Scientist: The binder covers a largely helical surface of nitrogenase, with hydrophobic patches, charged residues and bordering loops. The target sequence is: MKKIAIYGKGGIGKSTTVSNVSAAMAEMGLTVMQIGCDPKADSTRNLTGGKNIPTVLDTLREKGDIELDDLVFKSSTGVLCVESGGPVPGVGCAGRGIITAFEKLEELDAYEIYKPDVILYDVLGDVVCGGFAMPIRGGYADEVCIVTSGEMMSLYAATNIAHAVKSFGKRGYASLRGLILNSKKIENEQELVRKVAEEIETPVIHSMERDPYVQKAEALGKTVVEAFPECDMAKHYGTLAKILLEGGK

The starting minibinder, two helices joined by a loop, is: LERLKREHYAAHRQQQQEARDMARAVAADGDADEDDRELVRTRREAIASLRPFMERFMRDLARRQ

Co-folded model of the target and the binder:
């Protein structure tokens, strides 16, 4: 079972990237679980018909007798979708929702019952704090990827996450796998991102550019991989999926 | 180059403020543990490391013009 946490600043295309990778892995015949750990609770929207699914926290507040089918939703592409939910973060983070969601899935034996080949944690990367660090420090993820662009706020977020992962990795927690560049075609972006990657001692494992097919697929409530499987962008997500399945050296 | 410079210093200022806010919140939290304090330290280290790197990058870029 591969367990990968994917971090990235909000608005960088992280959930789009994770959802398309999940769909690509499912097309390869793998059982994939995607767990949204972002307060917006929209990580899985393009896997579930353009609609948000009930979150774990909302379900716990609304129902007294909870079953796995109340928390885990199978997409049209076969991806098992979970959204943690949680309160809007104040000064801190929505980490209680993430912890609660993970604990409830374990309590209900989700991983033994579904036996996923891959778990992808889609985690907000603007804030690294106790709750948002749970995929790294809780033994949930083995590897961390960071989605970034050449935008300075994105690069600061990536550097913050990389330092945290490196520090916790020395204690036997998850290790840093690399950066995923979602290019914004910013002047000097490729050189800047490559040199930042060198500074934080991690590779850029894949690079992708913005593509109109992403927005076209989202208008259909679908991933690019499902809606336009033959386009170049779908192939780029397929390549990234294979890279992640190979893991680190 | 001037746009990159403006974006860097604006991002740096924002990151410093967020790091100070995080450190204050962790210090005031009676339930904070050593891992929470480590996250404060790693964020400070990341900010401190990226600034001189960006200054070098921008300086090198200016020489090529």
């Amino acid at each position: 079972m591969k367990k990968i946490a994917i971090y990235g600043k909000g608005g960088i295309g992280k959930s789009t990237t994770v959802s398309n990778v999940s769909a690509a892995m499912a097309e390869m015949g793998l059982t994939v679980m995607q767990i949204g750990c972002d307060p917006k609770a929209d990580s899985t929207r393009n896997l579930t018909g353009g609609k948000n699914i009930p979150t774990v926290l909302d379900t716990l507040r609304e129902k007294g007798d909870i079953e796995l089918d109340d928390l885990v939703f199978k997409s049209s592409t076969g991806v098992l979708c979970v959204e943690s939910g949680g309160p809007v973060p104040g000064v801190g983070c929505a980490g209680r929702g993430i912890i609660t969601a993970f604990e409830k899935l374990e309590e209900l034996d989700a991983y033994e019952i579904y036996k996923p080949d891959v778990i992808l944690y889609d985690v907000l990367g603007d804030v690294v704090c106790g709750g948002f660090a749970m995929p790294i420090r809780g033994g949930y993820a083995d590897e961390v990827c960071i989605v970034t662009s050449g935008e300075m706020m994105s690069l600061y977020a990536a550097t913050n996450i990389a330092h945290a992962v490196k520090s916790f990795g020395k204690r036997g927690y998850a290790s840093l796998r690399g950066l995923i560049l979602n290019s914004k075609k910013i002047e000097n972006e490729q050189e800047l991102v490559r040199k930042v990657a060198e500074e934080i001692e991690t590779p850029v494992i894949h690079s992708m550019e913005r593509d109109p097919y992403v927005q076209k697929a989202e208008a259909l409530g679908k991933t690019v991989v499902e809606a336009f499987p033959e386009c170049d962008m779908a192939k780029h997500y397929g390549t990234l999926a294979k890279i992640l399945l190979e893991g680190g050296k | 180059l001037e746009r990159l410079k403006r974006e860097h210093y604006a991002a740096h200022r924002q990151q410093q403020q967020e790091a100070r806010d995080m450190a204050r919140a962790v210090a005031a939290d009676g339930d904070a543990d050593e891992d929470d304090r480590e996250l404060v330290r790693t964020r400070r280290e990341a900010i401190a490391s990226l600034r001189p790197f960006m200054e070098r990058f921008m300086r090198d870029l200016a020489r090529r013009q």

Colleague: All structures and binding effects here are computed predictions, not measurements.

Scientist: In the binder's second helix, Ala46 touches the target's Thr159, Asn160 and His163, and Leu50 touches Tyr156. Are Ala46 to Asp and Leu50 to Gln harmful or helpful?

Colleague: Very harmful, the predictions say. Asp46 keeps only His163, although Gln50 adds hydrogen bonds to Thr159 and Asn160. Burying charged and polar groups probably costs more than those bonds repay.

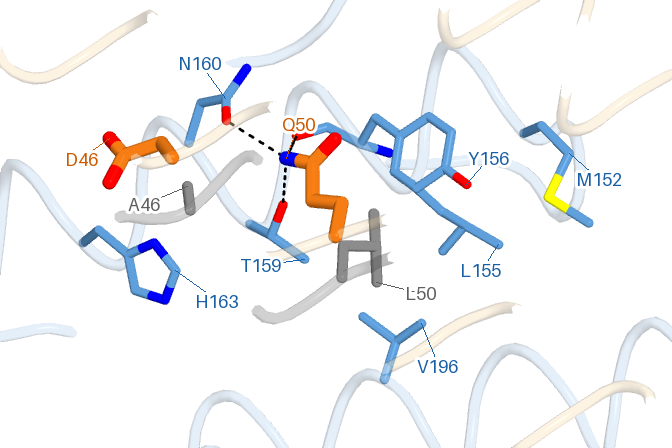
Leu50 to Gln and Ala46 to Asp near Tyr156, Thr159, Asn160 and His163, with old side chains gray, new ones orange and target residues blue. Throughout, dashed lines are the polar contacts of just the one model drawn; some don't hold up in repeat predictions, and the text doesn't count them.

Scientist: Back on the starting design, first-helix Leu4 touches target Met152, while second-helix Asp36 pairs with Arg137 and Glu45 grazes His163. What verdict would you give Leu4 to Ile, Asp36 to Asn and Glu45 to Gln?

Colleague: Unfavourable; predicted binding falls. Ile4 leaves Met152, neutral Asn36 loses the salt bridge, and Gln45 stays peripheral. Either loss could be responsible.

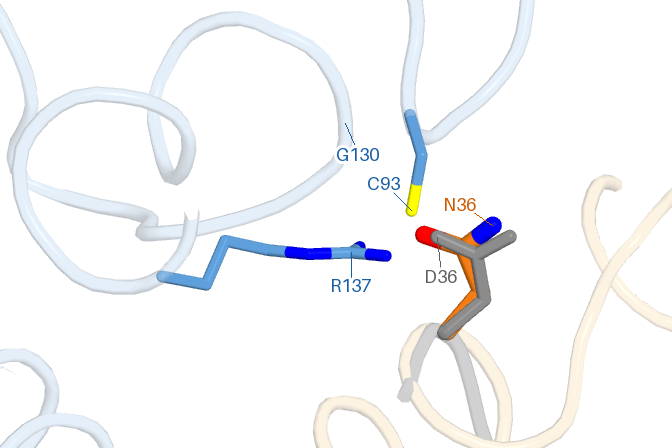
Asp36 to Asn, with target Gly130 and Arg137.

Scientist: Along the second helix, Thr42 touches target His163 and Ala164, Ala46 lies beside Asn160, and Phe57 meets Glu191, Leu192 and Lys195. Do Thr42 to Ile, Ala46 to Ser and Phe57 to Tyr make the association less stable?

Colleague: No, it is modelled as more stable, and this becomes the best design so far. Ile42 offers the same neighbours a more hydrophobic surface, Ser46 hydrogen-bonds to His163 and the Asn160 backbone, and Tyr57 keeps its ring contacts while hydrogen-bonding to Glu191. Any of these might contribute.

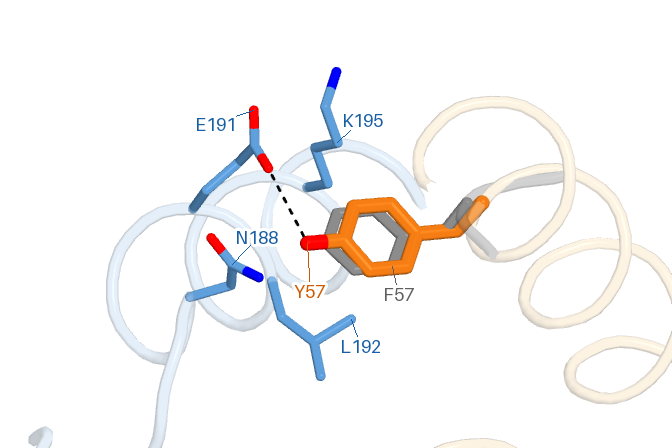
Phe57 to Tyr, with target Glu191, Leu192 and Lys195.

Scientist: Take Leu4 to Phe, at the Met152 contact, and Tyr57 to Leu, at the Glu191 bond. Is it correct that this outperforms the best design so far?

Colleague: No, it is predicted to underperform badly. Phe4 shifts to target Leu192, and Leu57 loses Glu191. Hydrophobic bulk alone seems a poor substitute for the original fit.

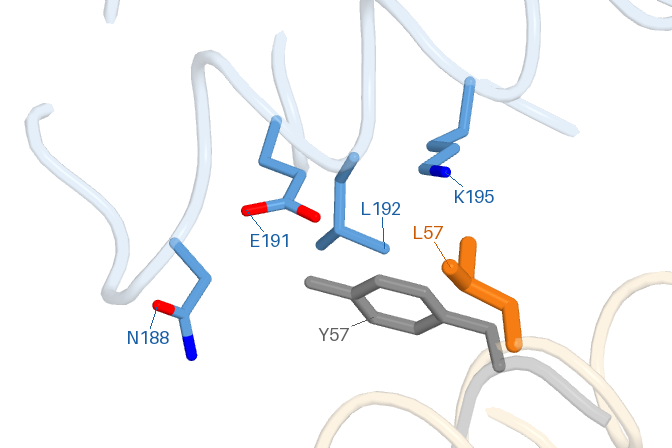
Tyr57 to Leu, with target Glu191, Leu192 and Lys195.

Scientist: Second-helix Arg51 and Leu61 only brush target Tyr156 and Asn188, respectively. Do Arg51 to Ile and Leu61 to Phe harm or help?

Colleague: They harm predicted binding greatly. Ile51 stays marginal and Phe61 settles against Asn188, but binder Glu7 loses Met152 and His12 its hydrogen bond to Tyr156. The first helix may be disturbed indirectly.

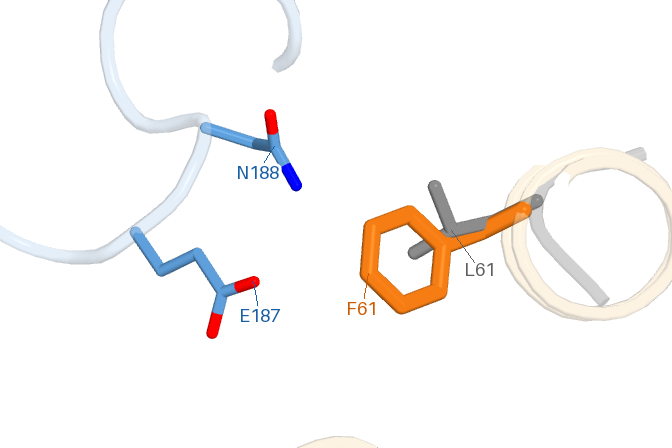
Leu61 to Phe, with target Glu187 and Asn188.

Scientist: Arg44, in the second helix, makes no lasting target contact, and Arg51 skims Tyr156. Your verdict on Arg44 to Phe with Arg51 to Ser?

Colleague: Favourable; computed binding rises, and both are kept. Neither engages the target more, so their own contacts don't explain it. Nearby, binder Ile42 gains Ser167 and Leu50 gains Leu155, though Ser46 loses its hydrogen bonds.

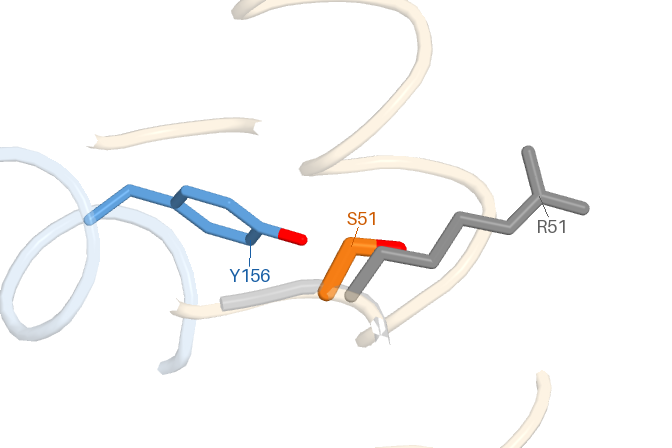
Arg51 to Ser, with target Tyr156.

Scientist: In the first helix, Glu7 hydrogen-bonds to the target's Met152 backbone, and Met22 touches Val127 and Cys129. Do Glu7 to Asp and Met22 to Gln destabilise the association?

Colleague: No, predicted stability improves, giving a new best design so far. Asp7 keeps the backbone bond, while Gln22 retains only Val127. The shorter acid may hold that bond with less flexibility, but the changes can't be separated.

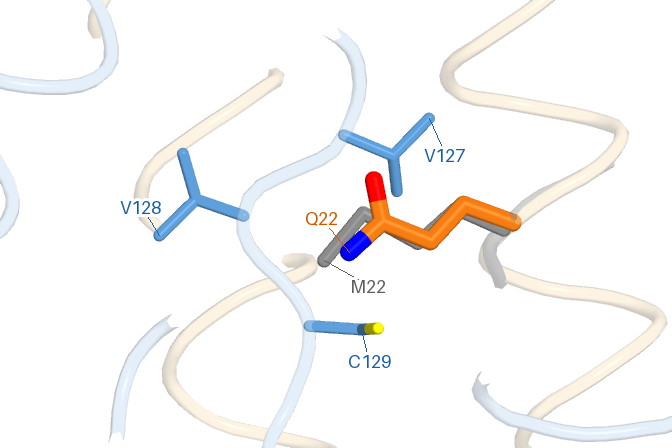
Met22 to Gln, with target Val127 and Cys129.

Scientist: Second-helix Asp35 forms salt bridges with target Arg137 and Arg171, and Phe53 lies against Lys195, Val196 and Glu199. Do Asp35 to Leu and Phe53 to Asn outperform the best design so far?

Colleague: No, they fall far behind in the predictions. Leu35 touches Arg137 and Phe168 without the salt bridges, and Asn53 has only a hydrogen bond to Glu199. Lost charge pairing and lost ring packing are both plausible causes.

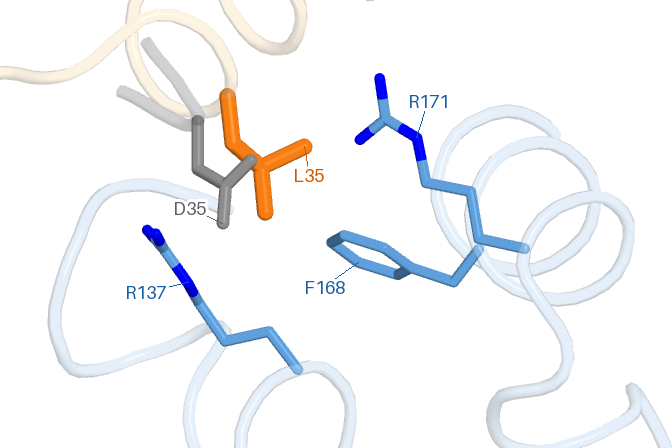
Asp35 to Leu, with target Arg137, Phe168 and Arg171.

Scientist: First-helix Gln14 touches target Met153, and second-helix Ile47 touches Tyr156. Are Gln14 to Leu and Ile47 to Met harmful or helpful?

Colleague: Harmful, as modelled. Both keep their partners, but binder Leu4 loses Met152, His8 loses its Tyr156 hydrogen bond, and Glu18 approaches the like-charged target Asp126. The new shapes may shift how the binder sits.

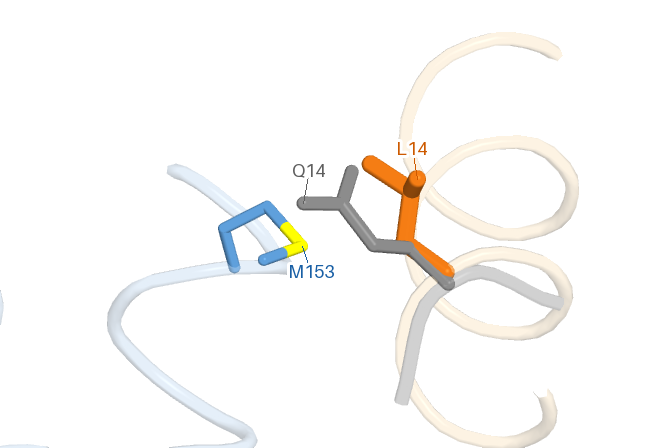
Gln14 to Leu, with target Met153.

Scientist: First-helix Ala25 grazes target Gly92, and Tyr57 spans Glu191, Leu192 and Lys195. How would you judge Ala25 to Ser with Tyr57 to Ser?

Colleague: Strongly unfavourable for predicted binding. Ser25 has no stable partner, and Ser57 touches only Lys195. A hydroxyl without the ring probably can't reach Glu191 or cover Leu192.

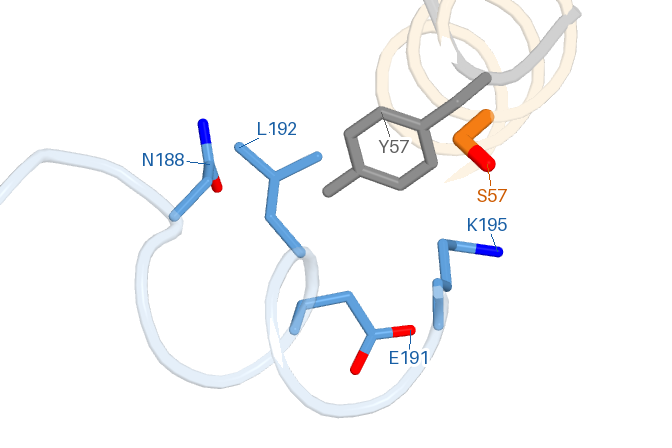
Tyr57 to Ser, with target Glu191, Leu192 and Lys195.

Scientist: Leu4 touches target Met152. In the second helix, Glu38 hydrogen-bonds to Ser167, and Leu39 nestles among Val128, Cys129, Ala133 and Phe168. Do Leu4 to Met, Glu38 to Asp and Leu39 to Phe reduce stability?

Colleague: Yes, the modelled association weakens. Met4 leaves Met152, Asp38 trades Ser167 and Phe168 for a salt bridge with Arg171, and Phe39 loses Val128. The new charge pair apparently can't offset the poorer fit.

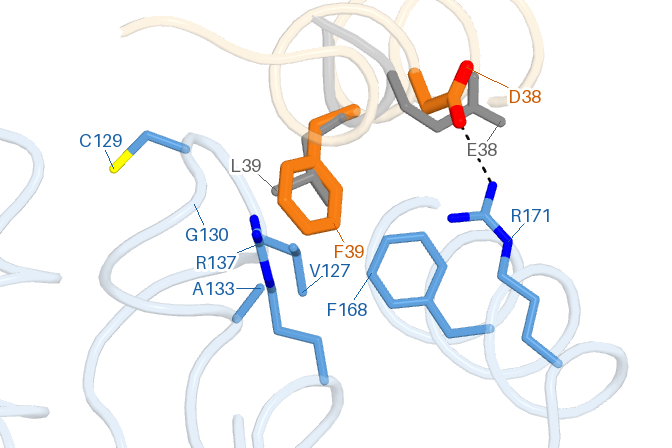
Leu39 to Phe and Glu38 to Asp, with target Cys129, Ala133, Phe168 and Arg171.

Scientist: First-helix Ala11 sits against target Met152, Met153 and Tyr156, Gln22 touches Val127, and Tyr57 bonds to Glu191. Do Ala11 to Asn, Gln22 to Trp and Tyr57 to Lys beat the best design so far?

Colleague: No, the prediction is far poorer, and the binder can't be placed reliably, so new contacts are unknown. Crowding at the snug position 11 is one guess.

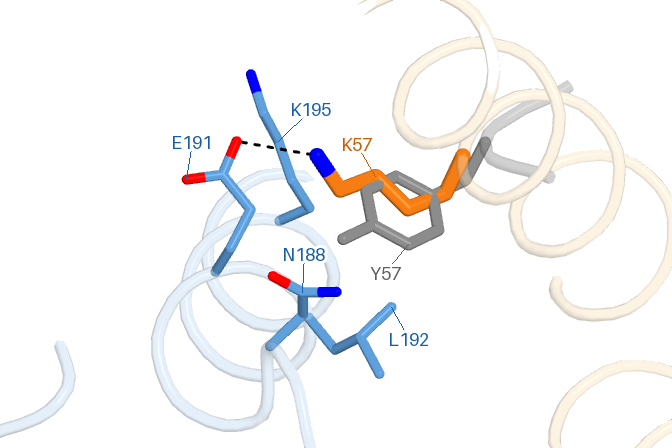
Tyr57 to Lys, with target Glu191, Leu192 and Lys195.

Scientist: Ala25 skims target Gly92, second-helix Met54 touches Met152 and Leu192, and Tyr57 bonds to Glu191. Are Ala25 to Leu, Met54 to Gln and Tyr57 to His harmful or helpful?

Colleague: Very harmful, computationally. Leu25 finds no regular partner, Gln54 loses Leu192, and His57 loses Lys195 and the Glu191 bond. The patch around Leu192 probably needs fuller hydrophobic cover.

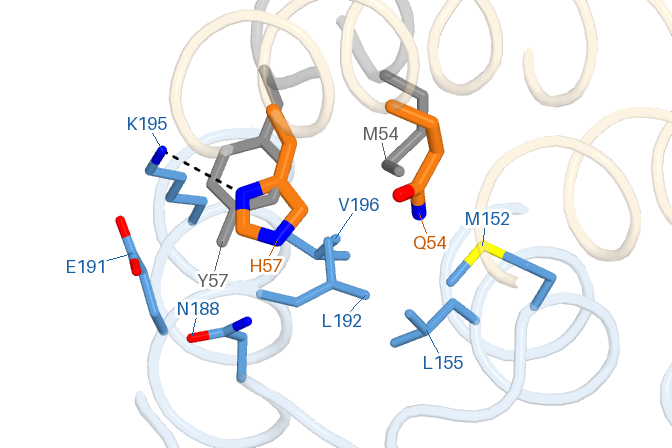
Tyr57 to His and Met54 to Gln, with target Met152, Glu191, Leu192 and Lys195.

Scientist: First-helix His8 touches and hydrogen-bonds to target Tyr156, while Asp36 now bonds to the Gly130 backbone. Your verdict on His8 to Asn with Asp36 to Leu?

Colleague: Unfavourable; expected binding drops sharply. Asn8 keeps the hydrogen bond, but its packing moves to Met152. Leu36 touches Cys129 and can't hydrogen-bond through its side chain. Losing the histidine ring or the backbone bond could explain it.

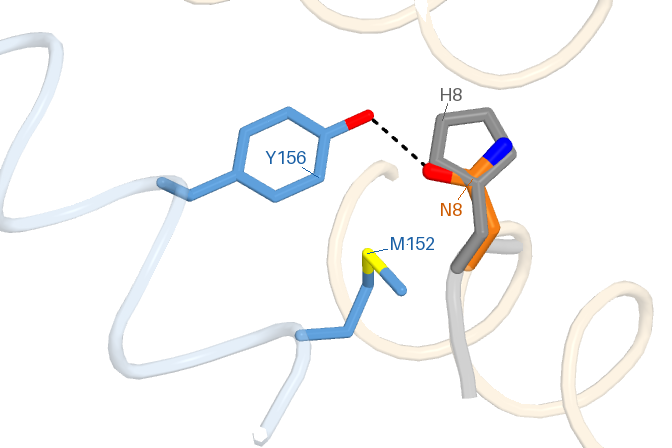
His8 to Asn, with target Met152 and Tyr156.

Scientist: Asp7 bonds to the target's Met152 backbone, and Asp35 pairs with Arg137 and Arg171. Do Asp7 to Leu and Asp35 to Met make the association less stable?

Colleague: Yes, much less, by prediction. Leu7 hardly reaches Met152, and Met35, like leucine earlier, keeps its packing without salt bridges. These sites seem to need the carboxylates.

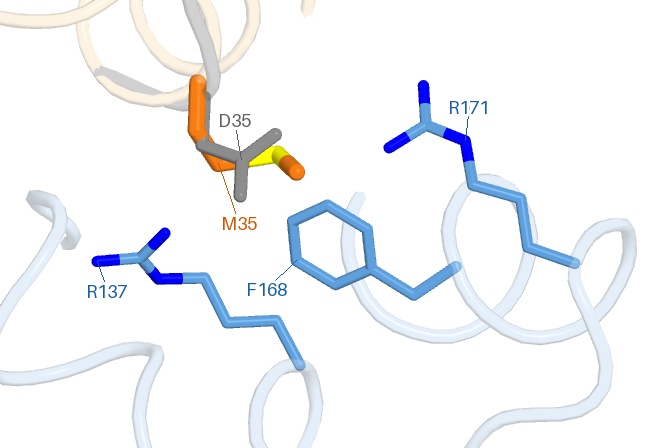
Asp35 to Met, with target Arg137, Phe168 and Arg171.

Scientist: Ser46 touches target Thr159, Asn160 and His163, and Tyr57 bonds to Glu191. Do Ser46 to Asp and Tyr57 to Phe outperform the best design so far?

Colleague: No, predicted binding is far weaker. Asp46 hydrogen-bonds to His163 but loses Asn160, and Phe57 keeps its packing without the Glu191 bond. This fits both a poorly tolerated acid at 46 and a useful hydroxyl at 57, without isolating either.

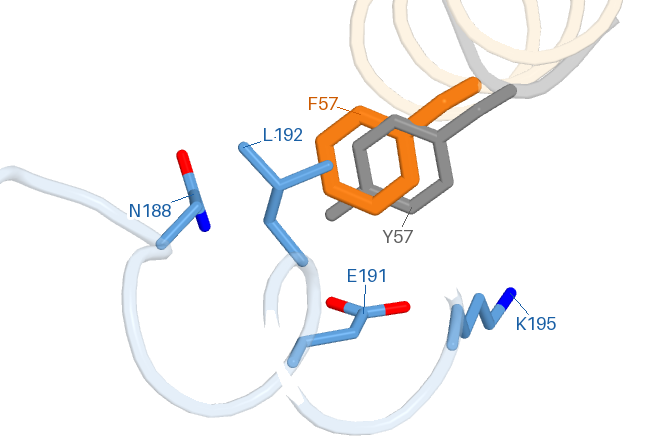
Tyr57 to Phe, with target Glu191, Leu192 and Lys195.

Scientist: Asp29, in the binder's loop, pairs with target Arg96, and Glu38 bonds to Ser167. Are Asp29 to Trp and Glu38 to Trp harmful or helpful?

Colleague: Harmful, in the model. Trp29 touches Gly92, Cys93 and Cys129, and Trp38 covers Ser167 and Phe168, but both polar links vanish. Binder Asp35 and Leu39 also lose Phe168, perhaps crowded out.

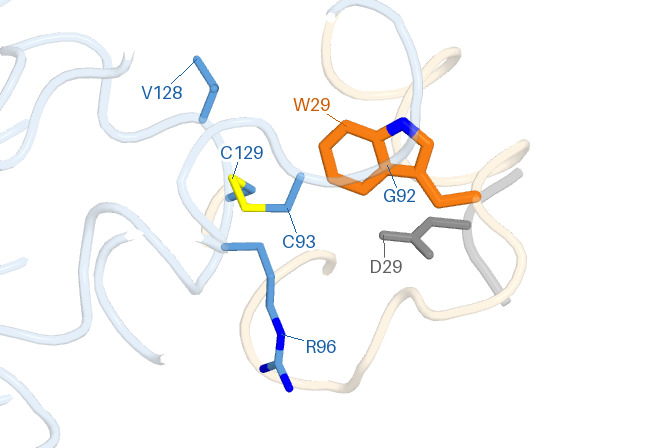
Asp29 to Trp, with target Gly92, Cys93, Arg96 and Cys129.

Scientist: Which design is best overall?

Colleague: The one carrying Asp7, Gln22, Ile42, Phe44, Ser46, Ser51 and Tyr57. It has a confidently modelled interface and far better predicted binding than the start: LERLKRDHYAAHRQQQQEARDQARAVAADGDADEDDRELVRIRFESIASLSPFMERYMRDLARRQ

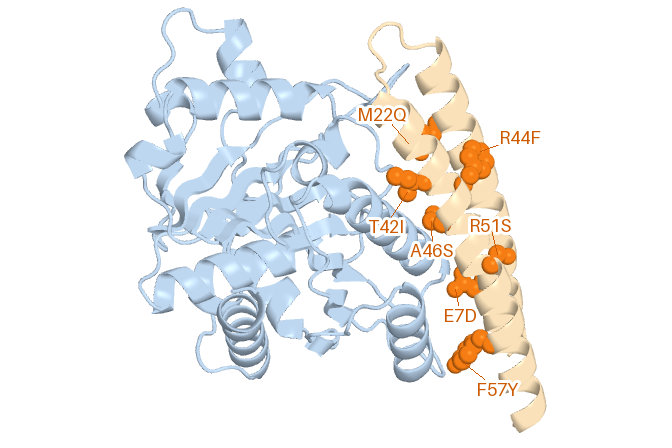
The final complex, target pale blue and binder pale orange, with side chains that differ from the start as orange spheres.

Scientist: So what does this target want?

Colleague: Changes came in groups, so single preferences are inferences. On the binder's first helix, the predictions favor Leu4, Asp7, His8 and a small Ala11 around target Met152 and Tyr156. Around the loop, they favor acids: Asp29 for Arg96, Asp35 for Arg137 and Arg171, Asp36 for the Gly130 backbone and Glu38 for Ser167.

Along the second helix, they favor hydrophobic Leu39 and Ile42 by Phe168, Ile47 and Leu50 by Tyr156, and Phe53 and Met54 by Val196 and Leu192. Position 46 suits a small, uncharged residue, and 57 suits tyrosine, whose ring covers Leu192 while its hydroxyl reaches Glu191. They argue against aspartate at 46, polar replacements at 50, 53 and 54, and trading the paired acids for hydrophobic bulk.